Substitutions in a minibinder against an MmcB family DNA repair protein

Target sequence: MDAKFVLESLRRKYPLAAIVPELTIEDFDLPDSGMLTDALYTPQGHVPEGHKYERRIDALMFESLVRTAIEIKVSKADFNRDTYWKRRAWQQVTHRFVYVVPHDLDVMPPHGCGLWKVGEDGSIVVVKKAIVSRTPDPLPQIVTQRIAYRAAAHKWEAGGE

Starting binder, 84 residues: SKLKEYIKKFDQEELEDFIGDMKKMLEEAKDAGIKNLELVRREVRREIKLFLWSQDVDVDSEDGEEVVEEFTDYFMDYFKKLLQ

In silico complex, binder last:
């Protein structure tokens, strides 16, 4: 099971949703960013670990005026390496944060996060519903522009379809 | 306390899961070297409000605000002990 299989399964279950794969967001809301500014930048422009990160999400799903962050985890070890501090940047700009895992993966999502299981046939079962955040932060402008550029490029290529 | 009164009304299995997840979040912060208490408190409060909302608490009410702060203080005391 890979990300392409999961995304295809999601499109089948949610045919009215817009699903945008593989997005990144900058994580500037570290406790140390404002207090570690001199320490964050070296003469070589390297940012030390734990300060500024790009946080990748496997997909962002839009349906019914709701943004859902989708994170695919295929092993228990991979699932357990995810921490609140790694996911918060996407969680704070979305109404829902959902982990999508193989049907036989025995894991529990963090509180507030959803857990969806994908069968080998591509069926999706909602095991735990995400708590919907009613007041998510807006998407950063750069993320919105990346989505818009992808849509515009696809439109030009599709032409008459 | 106001928190103790409200805790009796919560789904106990969900409460246990939430407390465990919050303690894990705080241990992850310690392991990542996050020591800014004000940032951690902000994130803890945000998660508590989401949990309380899931338990039908009006977090904007006077009682709800008191429960939020009391629950936040509980987790911040836990975090401060982890840092020692």
């Amino acid at each position: 099971m890979d990300a392409k299989f999961v995304l295809e399964s999601l499109r089948r279950k949610y045919p009215l949703a817009a699903i945008v794969p593989e997005l990144t967001i900058e994580d500037f809301d570290l406790p140390d960013s404002g207090m570690l500014t001199d320490a964050l930048y070296t003469p070589q422009g390297h940012v030390p670990e734990g300060h500024k990160y790009e946080r990748r999400i496997d997909a962002l799903m839009f349906e019914s005026l709701v943004r859902t962050a989708i994170e695919i985890k295929v092993s228990k070890a991979d699932f357990n390496r995810d921490t609140y501090w790694k996911r918060r940047a996407w969680q704070q700009v979305t109404h829902r944060f959902v982990y999508v895992v193989p049907h036989d993966l025995d894991v529990m999502p963090p509180h507030g996060c959803g857990l969806w299981k994908v069968g080998e046939d591509g069926s999706i079962v909602v095991v735990k519903k995400a708590i919907v955040s009613r007041t998510p932060d807006p998407l950063p402008q750069i993320v919105t522009q990346r989505i818009a550029y992808r849509a515009a490029a696809h439109k030009w290529e599709a032409g008459g379809e | 306390s106001k928190l103790k009164e409200y805790i009796k009304k919560f789904d106990q299995e969900e409460l246990e899961d939430f407390i465990g997840d919050m303690k894990k979040m705080l241990e992850e912060a310690k392991d990542a070297g996050i020591k800014n208490l004000e940032l951690v408190r902000r994130e803890v409060r945000r998660e508590i409000k989401l949990f309380l909302w899931s338990q039908d608490v009006d977090v904007d009410s006077e009682d709800g605000e008191e429960v939020v702060e009391e629950f936040t203080d509980y987790f911040m005391d836990y975090f401060k002990k982890l840092l020692q």

The site on this MmcB family protein includes a helical patch (Y84, W85, R88, Q92), a loop bearing H111, and a stretch containing I131 and R134. The binder meets it mainly with helices 2 and 3. All structures and binding outcomes here are computed, not measured. Each variant is compared with the template, the best design up to that point, which changes only when a variant is carried forward.

If the binder takes on A29I and R42E, its engagement with the target will likely be severely impaired. In the template, A29 on helix 2 rests against target W85, and R42 on helix 3 lies near the like-charged target R88. The variant has no reliable pose. Reversing the charge looks sensible, so isoleucine may be crowding W85, but the two effects cannot be separated.

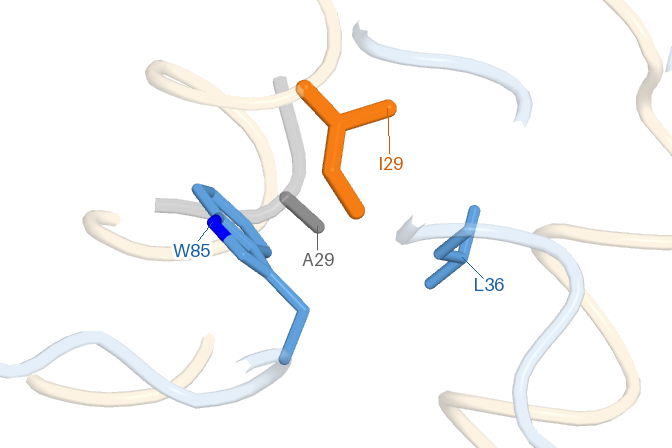
A29I beside target L36 and W85, with the old side chain gray, the new one orange and target residues blue. The close-ups each come from a single predicted structure, whose polar contacts are dashed; only those that persist from model to model count as bonds in the text.

Judged against the template, the D21Y variant's predicted hold on the target is far looser. Binder D21, on helix 2, lies against target H111 and hydrogen bonds to its backbone. With tyrosine the binder cannot be placed with confidence, perhaps because the ring is too large to sit so near the loop.

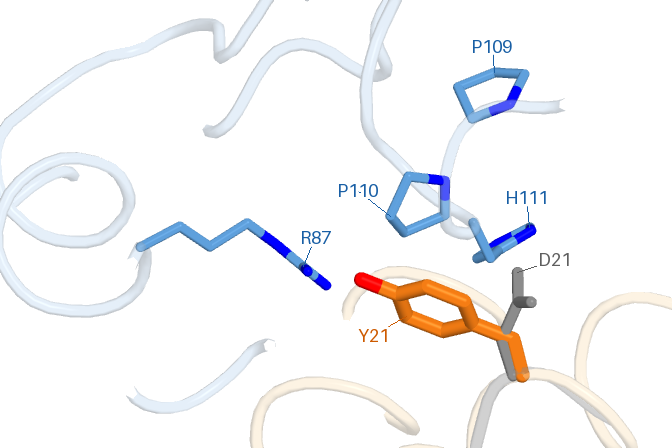
D21Y laid onto the template's pose, near target R87, P109, P110 and H111.

If D17N, A29I and N36D were made, binding would probably be badly compromised. Binder D17 on helix 2 has no lasting contact, and loop residue N36 only grazes target M35. No dependable pose emerges. A29I has now appeared in both this variant and an earlier poor one, which casts suspicion on extra bulk beside target W85 without proving it.

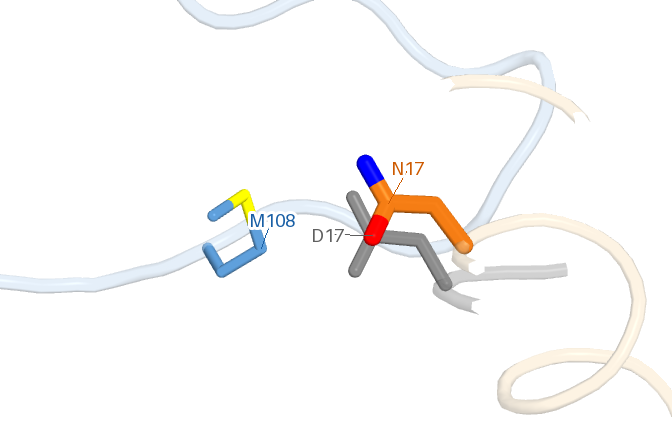
D17N near target M108.

With M25Y and L39W assessed together, the binder is predicted to underperform the template by a wide margin. Binder M25 on helix 2 nestles against target Y84 and W85, with a backbone hydrogen bond to W85, while L39 on helix 3 makes no regular contact. The variant's placement is uncertain. Either large ring could be overfilling the space around these target aromatics.

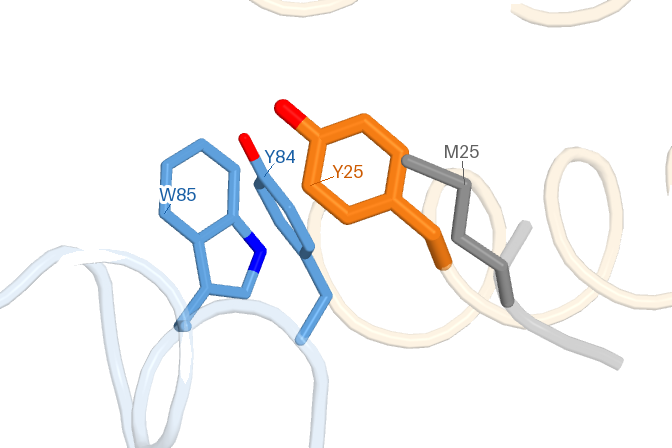
M25Y beside target Y84 and W85.

With E28I, I34L and L50I applied, binding is presumably much reduced. Binder E28 on helix 2 leans on target T83 and hydrogen bonds to the backbone of Y84. The binder's loop residue I34 meets target W85, and L50 on helix 3 brushes target I131. No convincing complex forms. Isoleucine cannot supply the glutamate's hydrogen bond, though the other substitutions may also contribute.

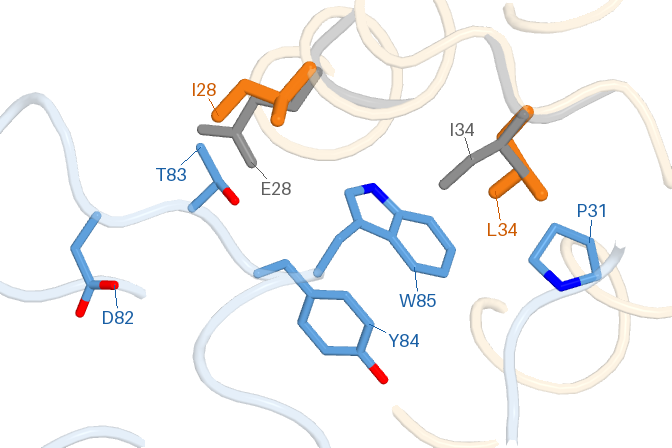
I34L and E28I laid onto the template's pose, near target P31, D82, T83, Y84 and W85.

If the binder takes on F18N, its engagement will likely be enhanced. On helix 2, F18 lies against target H111, which the asparagine only skims. The pose shifts, and binder R46 gains a hydrogen bond to the backbone of target Q92. Removing the ring may let the binder settle more favorably. This variant becomes the template.

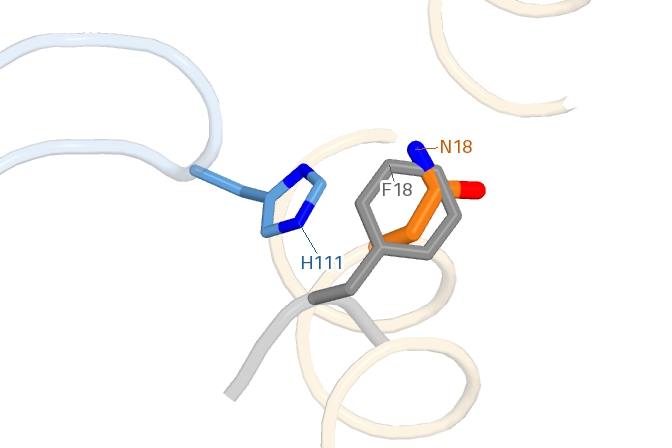
F18N beside target H111.

Against the template, a variant with M25Q, E28D and K35S has a much looser predicted hold. Binder loop residue K35 has no consistent contact, but M25 and E28 both engage the target's T83 to W85 segment. The model finds no trustworthy pose. Glutamine may be too polar for the aromatic patch, or aspartate too short to reach the Y84 backbone.

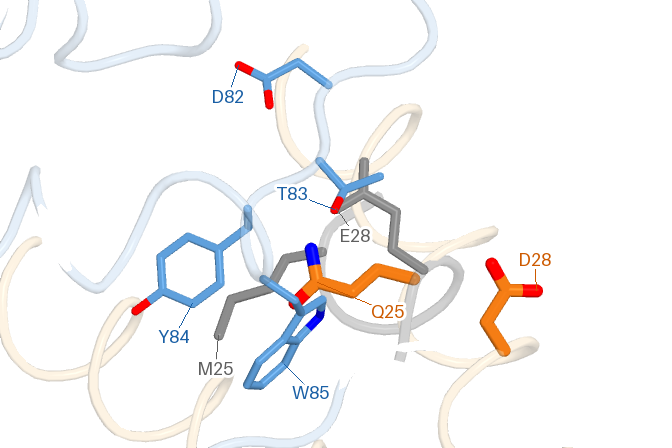
M25Q and E28D laid onto the template's pose, near target D82, T83, Y84 and W85.

If L39F and W53D were made, binding would probably be improved. Both sit on helix 3. Where L39 had no stable partner, phenylalanine reaches target D29, W85 and R88. Binder W53 rested against target R134, and aspartate now forms a salt bridge with it. Both changes make chemical sense, and both enter the template.

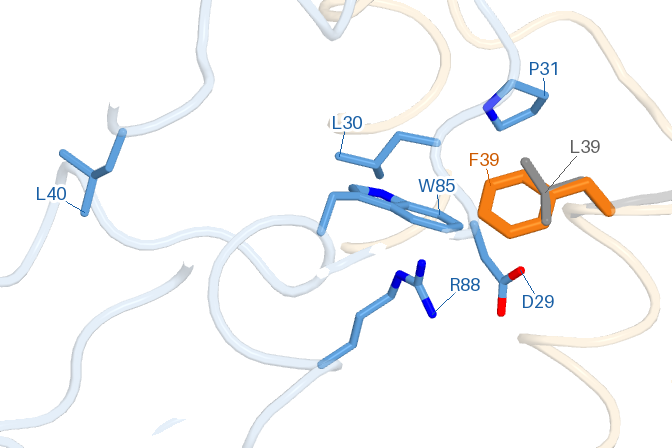
L39F among target D29, L30, P31, L40, W85 and R88.

With the reversion F39L assessed, the binder is expected to underperform the template. Leucine keeps the contact with target D29 but loses W85 and R88, and a new contact between binder I34 and target P31 does not appear to compensate. This isolates a benefit from F39, plausibly because its ring spans a gap that leucine cannot. The template keeps F39.

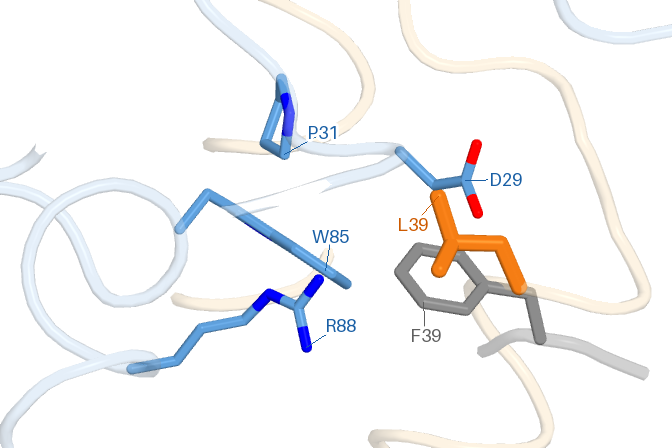
F39L near target D29, P31, W85 and R88.

With K35T, R42S and E47P applied, binding is presumably enhanced. Binder positions 35 and 42 have no persistent contacts before or after, and proline at 47, in helix 3, largely gives up the glutamate's contact with target Y84. Binder D17 also loses target H111, F39 loses R88, and R46 loses its hydrogen bond to Q92. The contacts do not explain the gain. All three substitutions are carried forward.

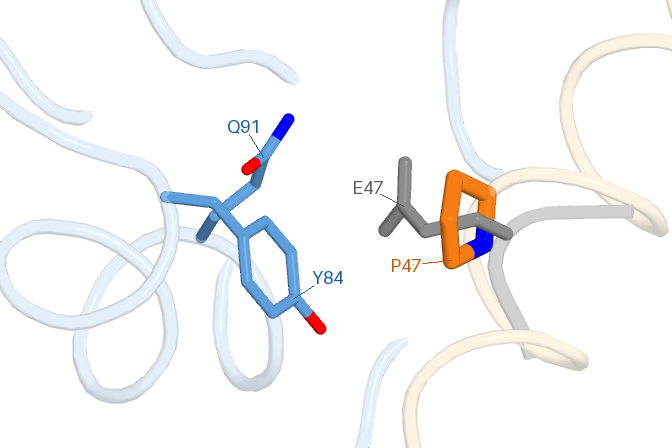
E47P near target Y84 and Q91.

If the binder takes on M25V, F39S and R46S, its engagement will likely be heavily impaired. In the template, M25 covers target Y84 and W85, F39 meets target F28 and W85, and R46 on helix 3 lies along target Q92 and pairs with D137. The variant has no well-defined pose. Shortening all three side chains probably strips away too much packing, along with the salt bridge.

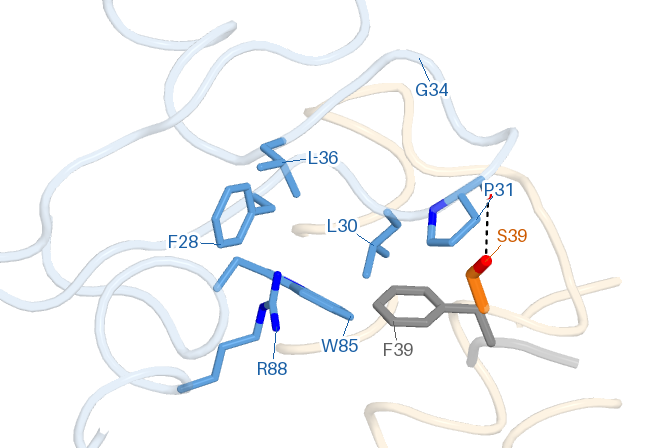
F39S near target F28, L30, P31, G34, L36, W85 and R88.

Judged against the template, the E43D variant's computed hold is far looser. Binder E43 on helix 3 hydrogen bonds to target Y84 and Q92, fits against Y84, W85 and R88, and forms a salt bridge with R88. Aspartate keeps all of this and adds a backbone hydrogen bond to Y84, but binder F39 loses target W85. The shorter side chain may pull the helix out of position, though the contacts hardly account for so large a drop.

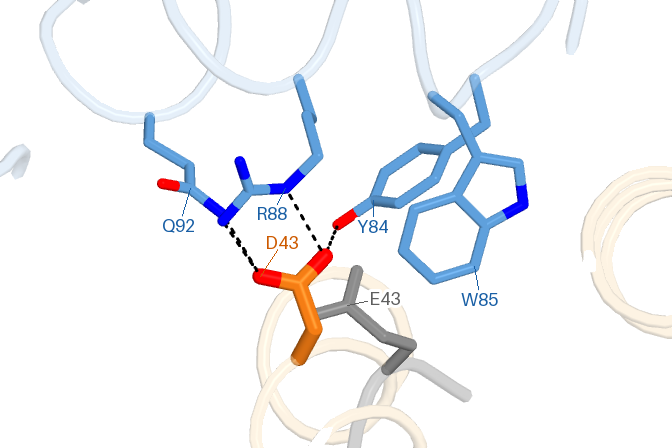
E43D among target Y84, W85, R88 and Q92.

If F39Y were made, binding would probably be seriously compromised. Tyrosine keeps target W85, trades F28 for L30 and hydrogen bonds to R88, while binder E43 loses its packing against target Y84. Accommodating the hydroxyl may disturb the neighboring fit at a cost the new hydrogen bond does not repay.

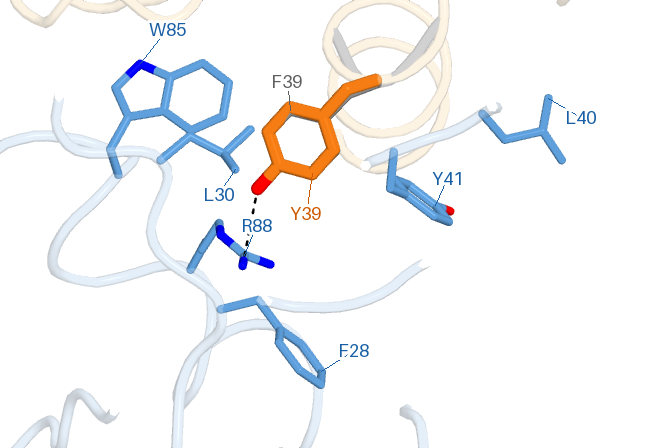
F39Y, with the template laid onto the new pose, near target F28, L30, L40, Y41, W85 and R88.

With A32N and R46V assessed, the binder is predicted to fall far below the template. On helix 2, A32 lightly touches target L30, and asparagine loses even that. Valine at 46 gives up the salt bridge to target D137 and only grazes Y84 and Q92. The pose moves, parting binder F39 from target W85 and undoing the packing of E43 on target Y84. Losing the arginine is a plausible cause, but it is not tested alone.

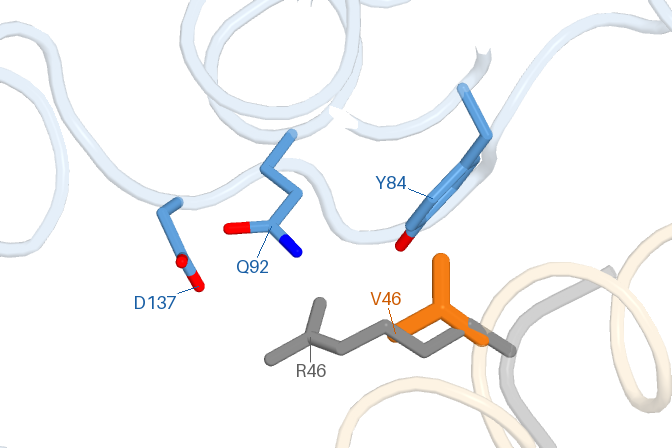
R46V near target Y84, Q92 and D137.

With E28V applied, binding is presumably sharply reduced. Binder E28 lies against target T83 in the template, and with valine no credible pose remains. Valine is short, nonpolar and less comfortable in a helix. Together with the isoleucine and aspartate variants, this suggests that the position needs a long, polar side chain.

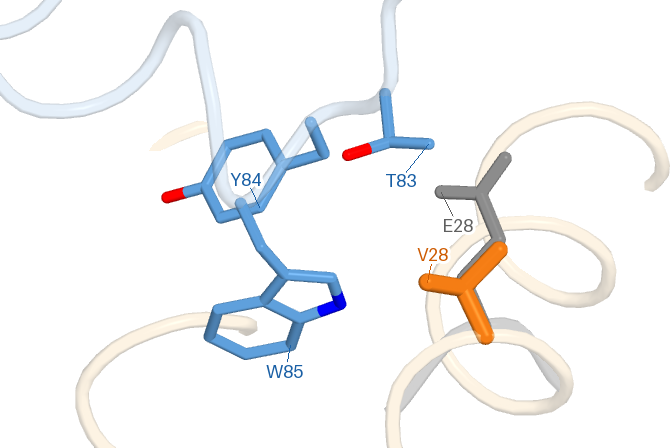
E28V laid onto the template's pose, near target T83, Y84 and W85.

If the binder takes on D21S, its engagement will likely be enhanced. Serine keeps the aspartate's hydrogen bond to the backbone of target H111 and rests on H111 instead of P110. Binder D17 regains target H111 and forms a salt bridge with K128. A small, neutral side chain may let helix 2 sit more snugly here, which also fits the result with tyrosine. D21S is carried forward.

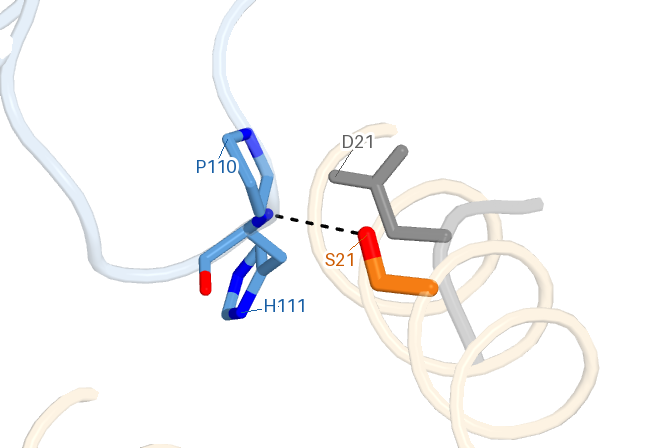
D21S beside target P110 and H111.

The best design carries F18N, D21S, K35T, L39F, R42S, E47P and W53D. Its modelled interface is confident, and it is predicted to bind far better than the starting binder.

Final sequence: SKLKEYIKKFDQEELEDNIGSMKKMLEEAKDAGITNLEFVRSEVRRPIKLFLDSQDVDVDSEDGEEVVEEFTDYFMDYFKKLLQ

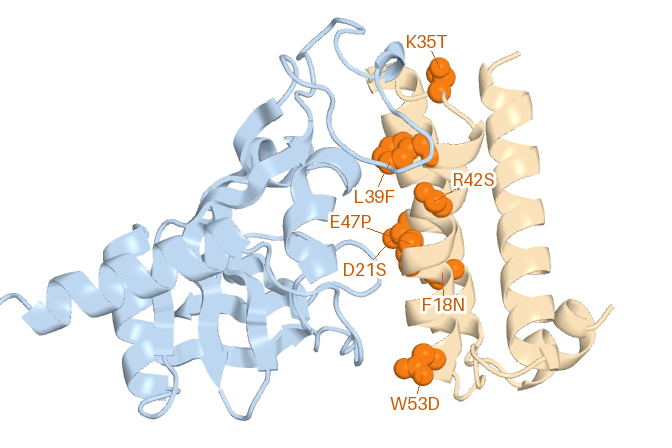
The whole final complex, with the target pale blue, the binder pale orange and side chains that differ from the start as orange spheres.

The predictions favor a close nonpolar fit around target Y84 and W85, supplied by binder M25, A29, I34 and F39. At 39, phenylalanine is preferred to both leucine and tyrosine. The support for keeping the other three is weaker, since they change only in combinations. Around that patch, the predictions favor full-length glutamates: binder E28 for target T83 and the Y84 backbone, and E43 for target Y84, R88 and Q92.

At target H111, they favor small polar side chains, N18 and S21, over aromatic rings. Binder L50 and S54 cover target I131, and binder D17, R46 and D53 pair with target K128, D137 and R134 respectively, although no variant isolates these salt bridges. The changes to avoid, on these predictions, are bulk at 21, a hydroxyl on the ring at 39, shorter side chains at 28 or 43, and probably a larger residue at 29 or the loss of arginine at 46.